The target was a bacterial NIPSNAP family protein.

Target sequence: MTMLCIIRYEIDPFQRDAFKHYAEQWGRIIPRCGGHLVGYFLPWQGTNYVGWGLIALESLSAYETYQERLRQDPDAQKNFAFAHEKRFISKEERNFVEVVDGTFDIPAMKP

Starting minibinder: MKYGLSDEFYEVAYEAYDKLKNSRDSLSPEDLEFYETVLNGLRYEFGFSDEDIEEIADEYRSR

Folding the sequences together gives this model.
Amino acid sequence: MTMLCIIRYEIDPFQRDAFKHYAEQWGRIIPRCGGHLVGYFLPWQGTNYVGWGLIALESLSAYETYQERLRQDPDAQKNFAFAHEKRFISKEERNFVEVVDGTFDIPAMKP
Amino acid sequence: MKYGLSDEFYEVAYEAYDKLKNSRDSLSPEDLEFYETVLNGLRYEFGFSDEDIEEIADEYRSR
């Protein structure tokens, strides 16, 4: 069962660049730890403070392996500490959802 | 250290754990939400159990 972790971030709008840096670090770290990073998304129009991170995993066991690799990754540890030090994220909401087969494929938009 | 974490990571985990355990009633709503977010990152991003988090905090405190 493909699962998606949807993270809604409330971001300090005066520290948008810090969040962007945070997301760029995850862009390198998550894939090497086995996560399928769909993307990080900055606020554009609407709010000035809501961002998103979307990570897909093939199964619960893949998710557990991914978490284990993150725990042992020095850059993951550093990026997590960086966010706390700067306090640019005031709230995170994590929702784990099941992907409906045939609705999750956007290859033309991959960066 | 048992978990092999960076000093910065230990410090972050300890602060969130300690503040929520020992100072919850004196925290502002903003600080409460922030520290809860940090603990939930430890739990759901890194997969640490509550026992792991307590042990991480204990190791840092013993320094």
């Amino acid at each position: 069962m493909t699962m998606l972790c949807i993270i809604r971030y409330e971001i300090d709008p005066f520290q948008r660049d810090a969040f962007k840096h945070y997301a760029e670090q995850w862009g390198r770290i998550i894939p090497r730890c086995g996560g399928h990073l769909v993307g990080y998304f900055l606020p554009w129009q609407g709010t000035n403070y809501v961002g998103w991170g979307l990570i897909a995993l093939e199964s619960l066991s893949a998710y557990e392996t991914y978490q284990e690799r993150l725990r042992q990754d020095p850059d993951a540890q550093k990026n997590f500490a960086f966010a706390h030090e700067k306090r640019f994220i005031s709230k995170e909401e994590r929702n784990f959802v099941e992907v409906v087969d045939g609705t999750f494929d956007i290859p033309a938009m991959k960066p | 250290m048992k978990y092999g974490l960076s000093d910065e990571f230990y410090e972050v985990a300890y602060e969130a754990y300690d503040k929520l355990k020992n100072s919850r009633d004196s925290l502002s709503p903003e600080d409460l939400e922030f520290y809860e977010t940090v603990l939930n990152g430890l739990r759901y991003e890194f997969g640490f159990s509550d026992e792991d988090i307590e042990e991480i905090a204990d190791e840092y405190r013993s320094r």

All structures and binding effects described here were computed predictions, with no experimental measurement behind them.

## Variant 1: positions 34 and 48

Phe34His with Phe48Tyr amounted to a predicted gain in binding and became the running best. Both new rings kept the old contacts, His34 with the target's His84 and Arg87, and Tyr48 with its Arg71. Binder Glu33 lost its salt bridge to target Lys91, so the contacts did not explain the gain.

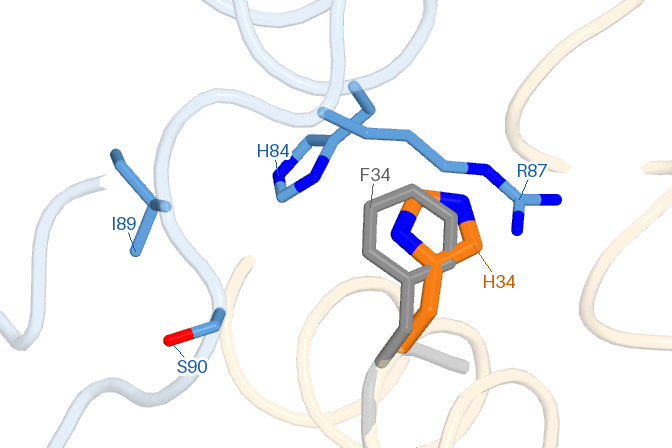
Phe34His beside target His84 and Arg87, with the old side chain gray, the new one orange and target residues blue. Here and below, any dashes link polar atoms that lie close in one sampled model; only those that persist from model to model count as bonds in the text.

## Variant 2: positions 15, 31, 42 and 46

With Glu15Asp, Asp31Glu, Leu42Met and Phe46Tyr, predicted affinity fell sharply. Lengthening residue 31 removed its salt bridge to target Arg87, while Met42 still lay against target Phe80. Tyr46 retained its packing and added a hydrogen bond to the target's Ala76 backbone, though its hydroxyl may have suited this largely nonpolar site poorly.

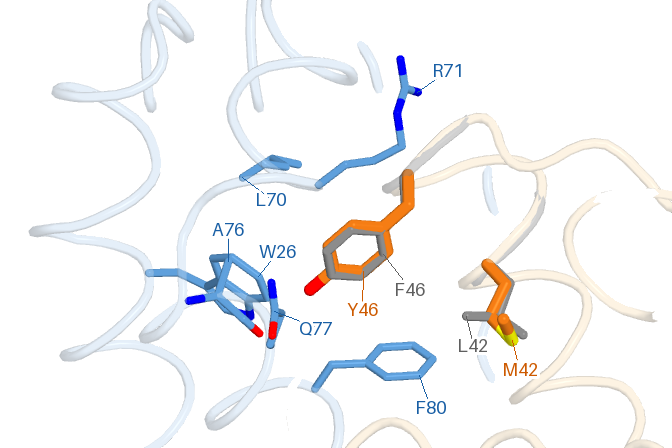
Phe46Tyr and Leu42Met near target Leu70, Arg71, Ala76 and Phe80.

## Variant 3: positions 5 and 46

Leu5Gln with Phe46Ser appeared to compromise modelled binding severely. The binder could no longer be placed reliably. Leu5 had rested on target Gln77, and Phe46 among target Leu70, Arg71, Ala76 and Phe80, a space serine was probably too small and polar to fill.

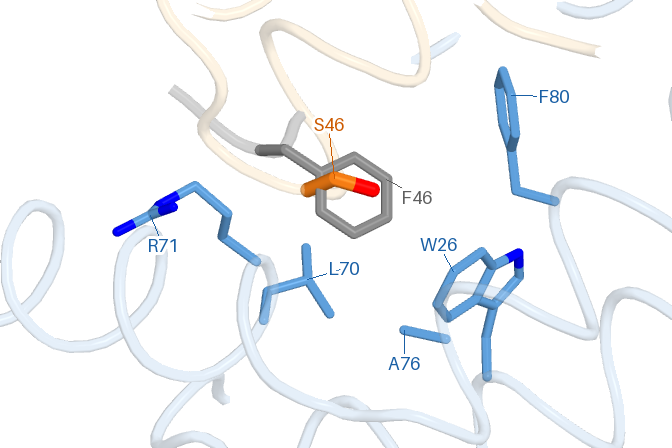
Phe46Ser near target Leu70, Arg71, Ala76 and Phe80.

## Variant 4: positions 34, 37, 47 and 48

The His34Ser, Thr37Arg, Gly47Gln and Tyr48Trp variant was dropped, being predicted to bind far worse. Its placement was too uncertain to assign blame. Serine removed the ring that had met target His84 and Arg87, while the other changes added bulk near target Glu92 and Arg71.

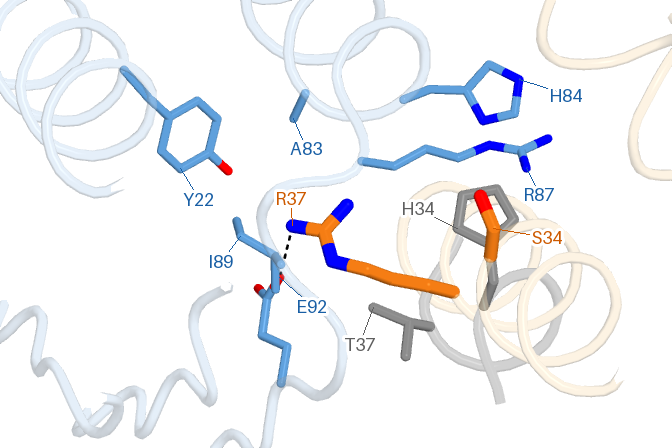
Thr37Arg and His34Ser near target His84, Arg87, Ile89 and Glu92.

## Variant 5: positions 35 and 45

Tyr35Trp with Glu45Gln counted as a predicted loss. Tryptophan gave up the tyrosine's hydrogen bond to target Arg87. Gln45 stayed against target Trp26 but replaced the salt bridge to target Arg94 with a hydrogen bond. Either polar contact could have mattered.

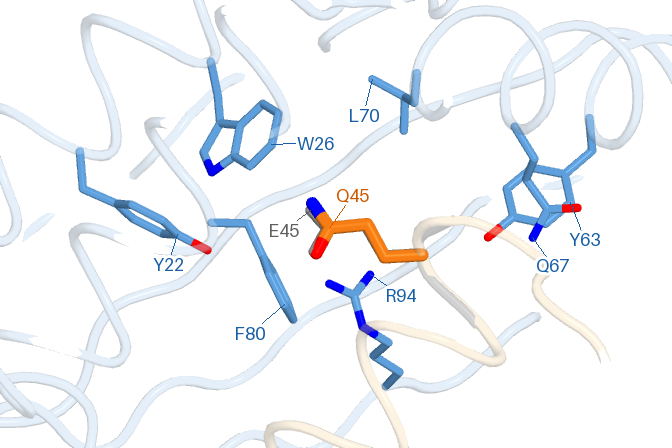
Glu45Gln near target Trp26 and Arg94.

## Variant 6: positions 9 and 45

A binder carrying Phe9Tyr and Glu45Lys was expected to have much lower affinity. Tyr9 kept its contacts with target Gln77 and Phe80, but Lys45 put a positive charge beside target Arg94, probably turning attraction into repulsion. Binder Leu5 and Thr37 also lost their packing.

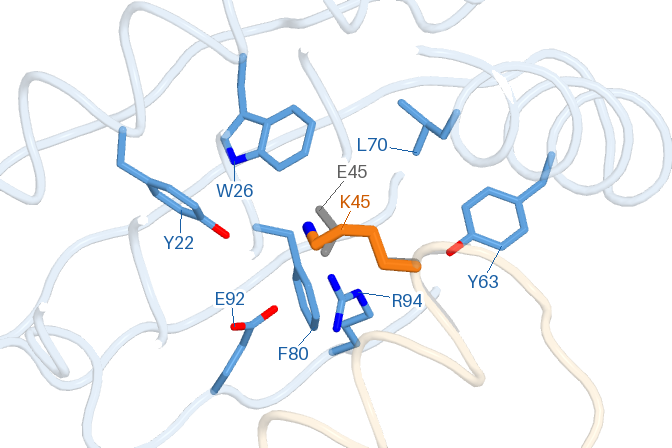
Glu45Lys near target Trp26, Glu92 and Arg94.

## Variant 7: positions 9, 33, 34 and 41

In the calculations, Phe9Met, Glu33Arg, His34Phe and Gly41Gln greatly weakened binding. Met9 and Phe34 kept their predecessors' partners, while Arg33 lay against the target's similarly charged Lys91. Gln41 hydrogen-bonded to target Glu92, but its bulk may have shifted the helix, since binder Thr37 lost that partner and binder Glu45 approached it, acid against acid.

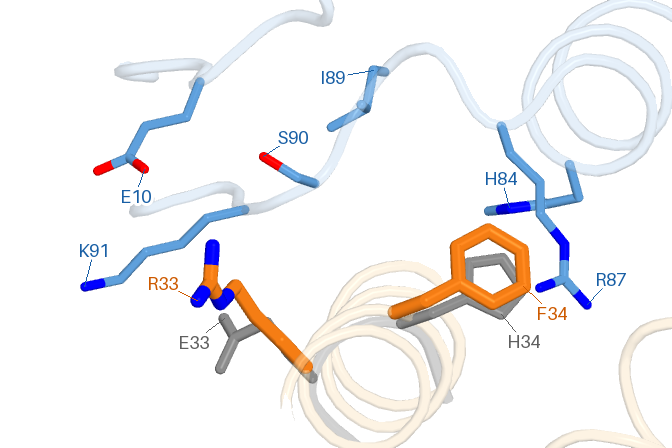
His34Phe and Glu33Arg near target His84, Arg87 and Lys91.

## Variant 8: positions 37 and 45

The Thr37Leu and Glu45Gln variant was predicted to bind better and became the running best. Threonine had packed only against target Glu92, whereas the larger, nonpolar leucine also reached His84 and Ile89. Gln45 lay against target Trp26 and Arg94 without a salt bridge. Because Glu45Gln had also appeared in a losing pair, leucine was the likelier source of the gain, though it was never tested alone.

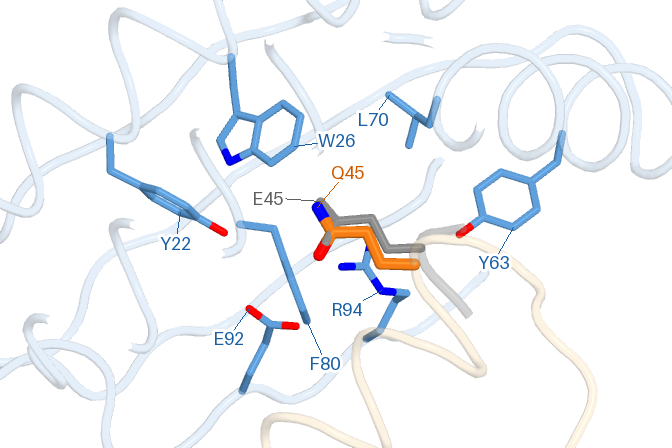
Glu45Gln near target Trp26, Glu92 and Arg94.

## Variant 9: positions 5 and 46

Leu5Gln with Phe46Leu was a setback for predicted binding. Gln5 still met target Gln77. Leu46 held on to target Leu70 and Phe80 and the backbone hydrogen bond to Arg71, but lost the packing against Arg71 and Ala76. Leucine apparently filled only part of the ring's space.

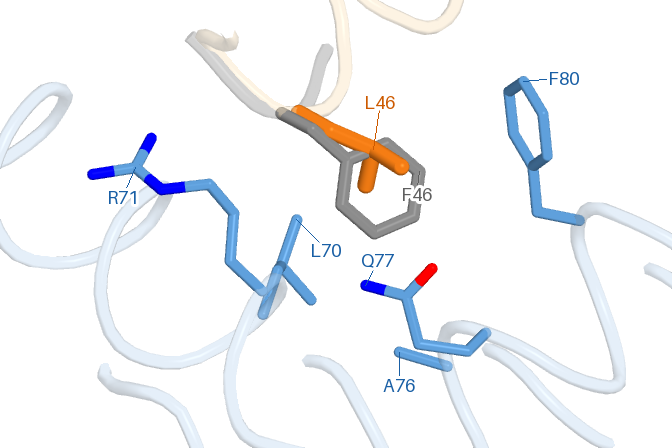
Phe46Leu near target Leu70, Arg71, Ala76 and Phe80.

## Variant 10: positions 37 and 42

Once the binder carried Leu37Met and Leu42Arg, computed affinity dropped steeply. Met37 reached target Lys91 but left His84. Arg42 still touched target Phe80, yet brought a charge to a hydrophobic contact, where shedding water was probably costly. New hydrogen bonds elsewhere did not compensate.

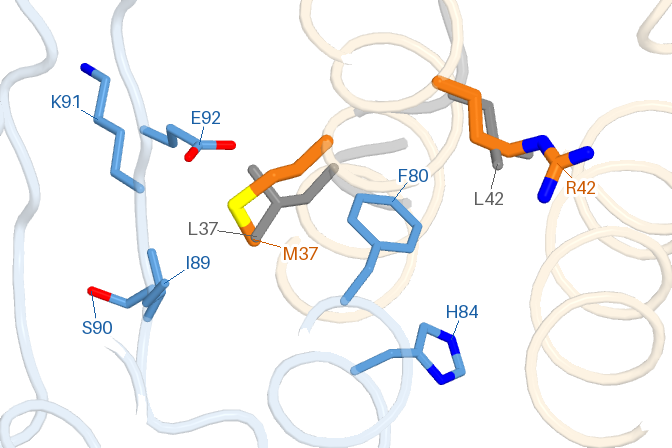
Leu37Met and Leu42Arg near target Phe80, His84, Ile89 and Lys91.

## Variant 11: positions 6, 11, 44 and 63

Ser6Thr, Glu11Arg, Tyr44Asp and Arg63Gln together appeared to strengthen modelled binding, giving a new running best. Thr6 kept the backbone hydrogen bond to target Gln77 and, with its extra methyl group, packed against Pro74, Gln77 and Lys78. Arg11 only grazed target Glu85, Asp44 preserved the backbone hydrogen bonds to target Tyr63 and Gln67, and Gln63 made no lasting contact. Binder Glu8 and Val12 also gained packing, so a closer fit along the first helix was a plausible cause.

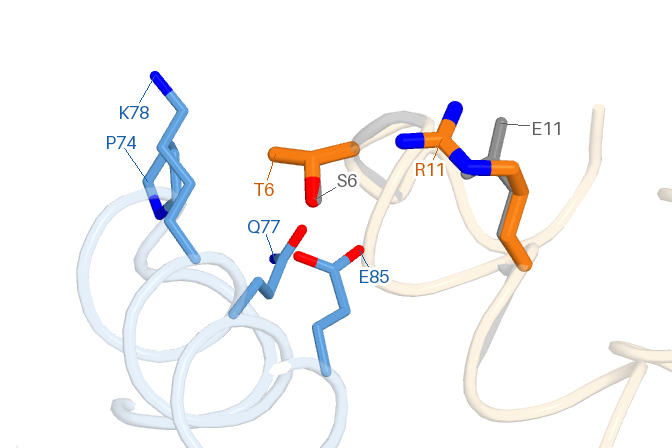
Ser6Thr and Glu11Arg near target Pro74, Gln77, Lys78 and Glu85.

## Variant 12: positions 8, 35, 45 and 46

The Glu8Arg, Tyr35Met, Gln45His and Phe46Asn variant was set aside, with far weaker predicted binding. No dependable arrangement of the complex emerged. As in the Phe46Ser variant, a small polar residue replaced the ring, though placing Arg8 near target Lys78 may also have hurt.

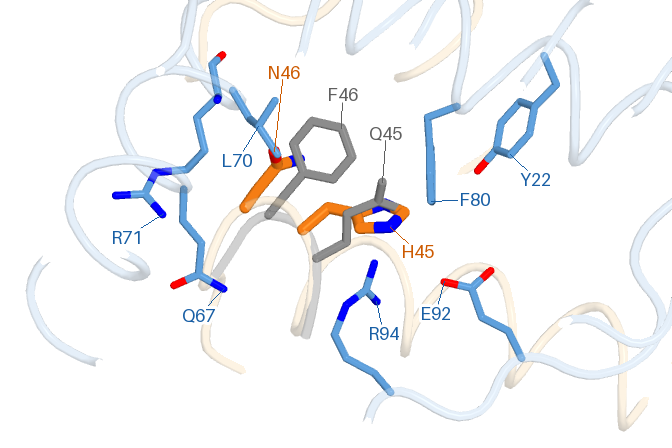
Gln45His and Phe46Asn, overlaid on the earlier design's pose, near target Leu70, Arg71, Phe80 and Arg94.

## Variant 13: positions 11 and 37

Arg11Ala with Leu37Phe came out as a loss for predicted binding. Ala11 gave up only a glancing contact with target Glu85. Phe37 kept target Ile89 and Glu92 but lost His84 and Lys91, which leucine reached in the running best, suggesting that the flat ring fitted less well.

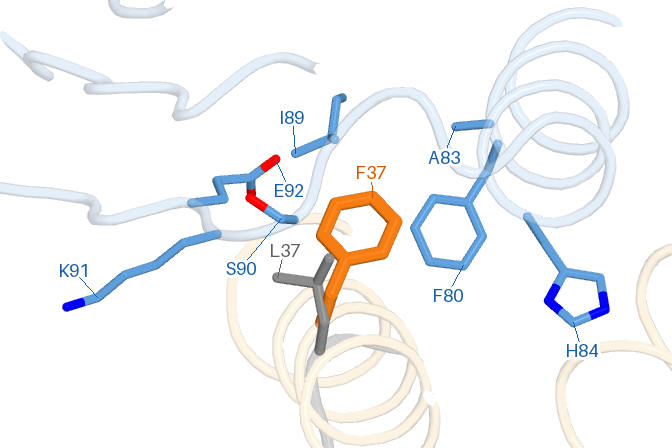
Leu37Phe near target His84, Ile89, Lys91 and Glu92.

## Variant 14: positions 8 and 9

With Glu8Lys and Phe9Ser in place, expected affinity fell a long way. Lys8 traded contact with target Lys78 for a salt bridge to Glu85. Ser9 hydrogen-bonded to the target's Gln77 backbone but abandoned Phe80, and binder Thr6 lost much of its packing. The new polar bonds apparently could not replace that buried surface.

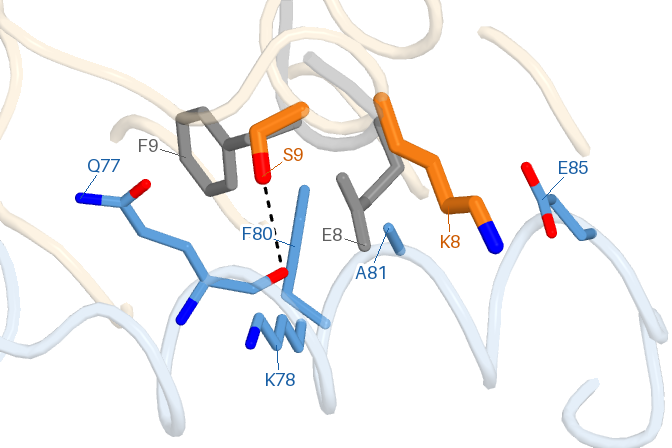
Glu8Lys and Phe9Ser near target Gln77, Lys78, Phe80 and Glu85.

## Variant 15: positions 4, 7, 40 and 44

Gly4Asn, Asp7Glu, Asn40Asp and Asp44Asn appeared neutral in the predictions, and the running best stood. Residues 4 and 7 made no lasting target contact, and Asp40 merely brushed target Glu92. Asn44 kept the backbone hydrogen bonds to target Tyr63 and Gln67, as tyrosine and aspartate had.

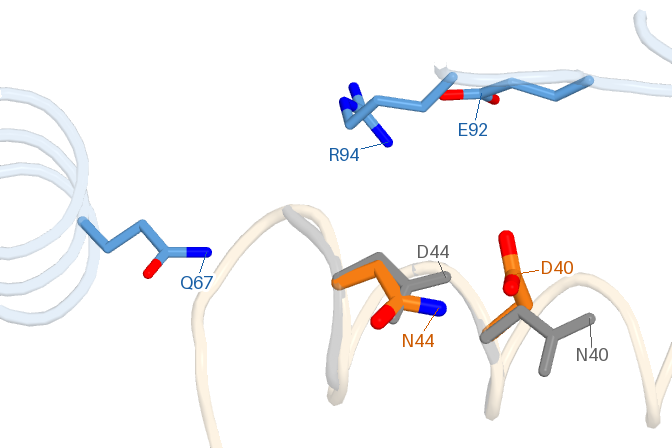
Asp44Asn and Asn40Asp near target Gln67, Glu92 and Arg94.

## Variant 16: positions 11 and 23

The Arg11Glu and Ser23Asn variant brought neither a clear predicted gain nor a loss, and was not carried forward. Neither new residue engaged the target steadily. Undoing Glu11Arg at no evident cost suggested that arginine had contributed little to the earlier improvement.

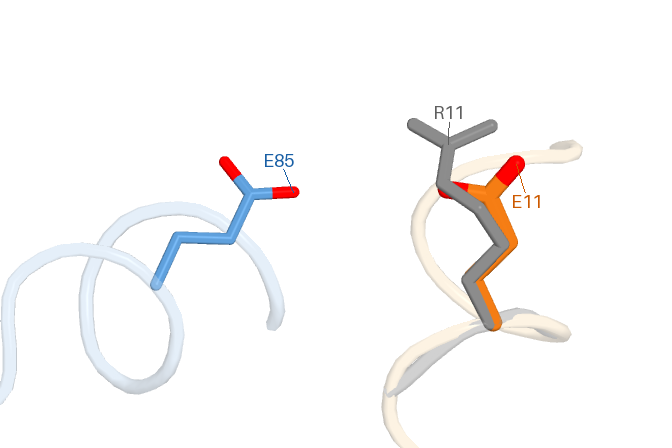
Arg11Glu near target Glu85.

## What the target favored

The overall best was variant 11, combining Ser6Thr, Glu11Arg, Phe34His, Thr37Leu, Tyr44Asp, Glu45Gln, Phe48Tyr and Arg63Gln. It had a confidently modelled interface and was predicted to bind far better than the starting design.

Final sequence: MKYGLTDEFYRVAYEAYDKLKNSRDSLSPEDLEHYELVLNGLRDQFGYSDEDIEEIADEYRSQ

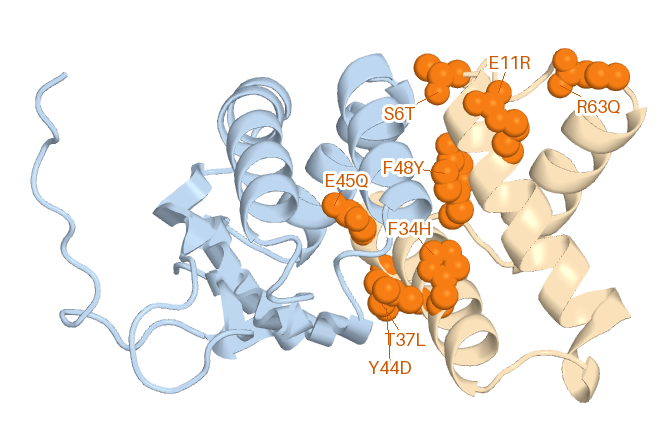
The final complex, with the target pale blue, the binder pale orange and side chains that differ from the start as orange spheres.

The predictions favored a hydrophobic core around target Phe80, built from binder Phe9, Val38, Leu42 and Phe46. Every variant that replaced Phe46 fared worse, although each carried other changes. Beside this core, they favored leucine at 37 against target His84 and Ile89, and threonine at 6 against target Pro74, Gln77 and Lys78.

At the polar edge, the preferred design used Asp31 and His34 to meet target Arg87, Gln45 beside target Trp26 and Arg94, and Tyr48 against target Arg71. Position 44 bonded through its backbone and accepted varied side chains, while position 11 tolerated either charge.

The changes to avoid, as far as these combined variants showed, were small polar residues at 9 or 46, a charge at 42, a positive residue at 45 and an aromatic ring at 37. New hydrogen bonds or salt bridges did not rescue variants that gave up core packing.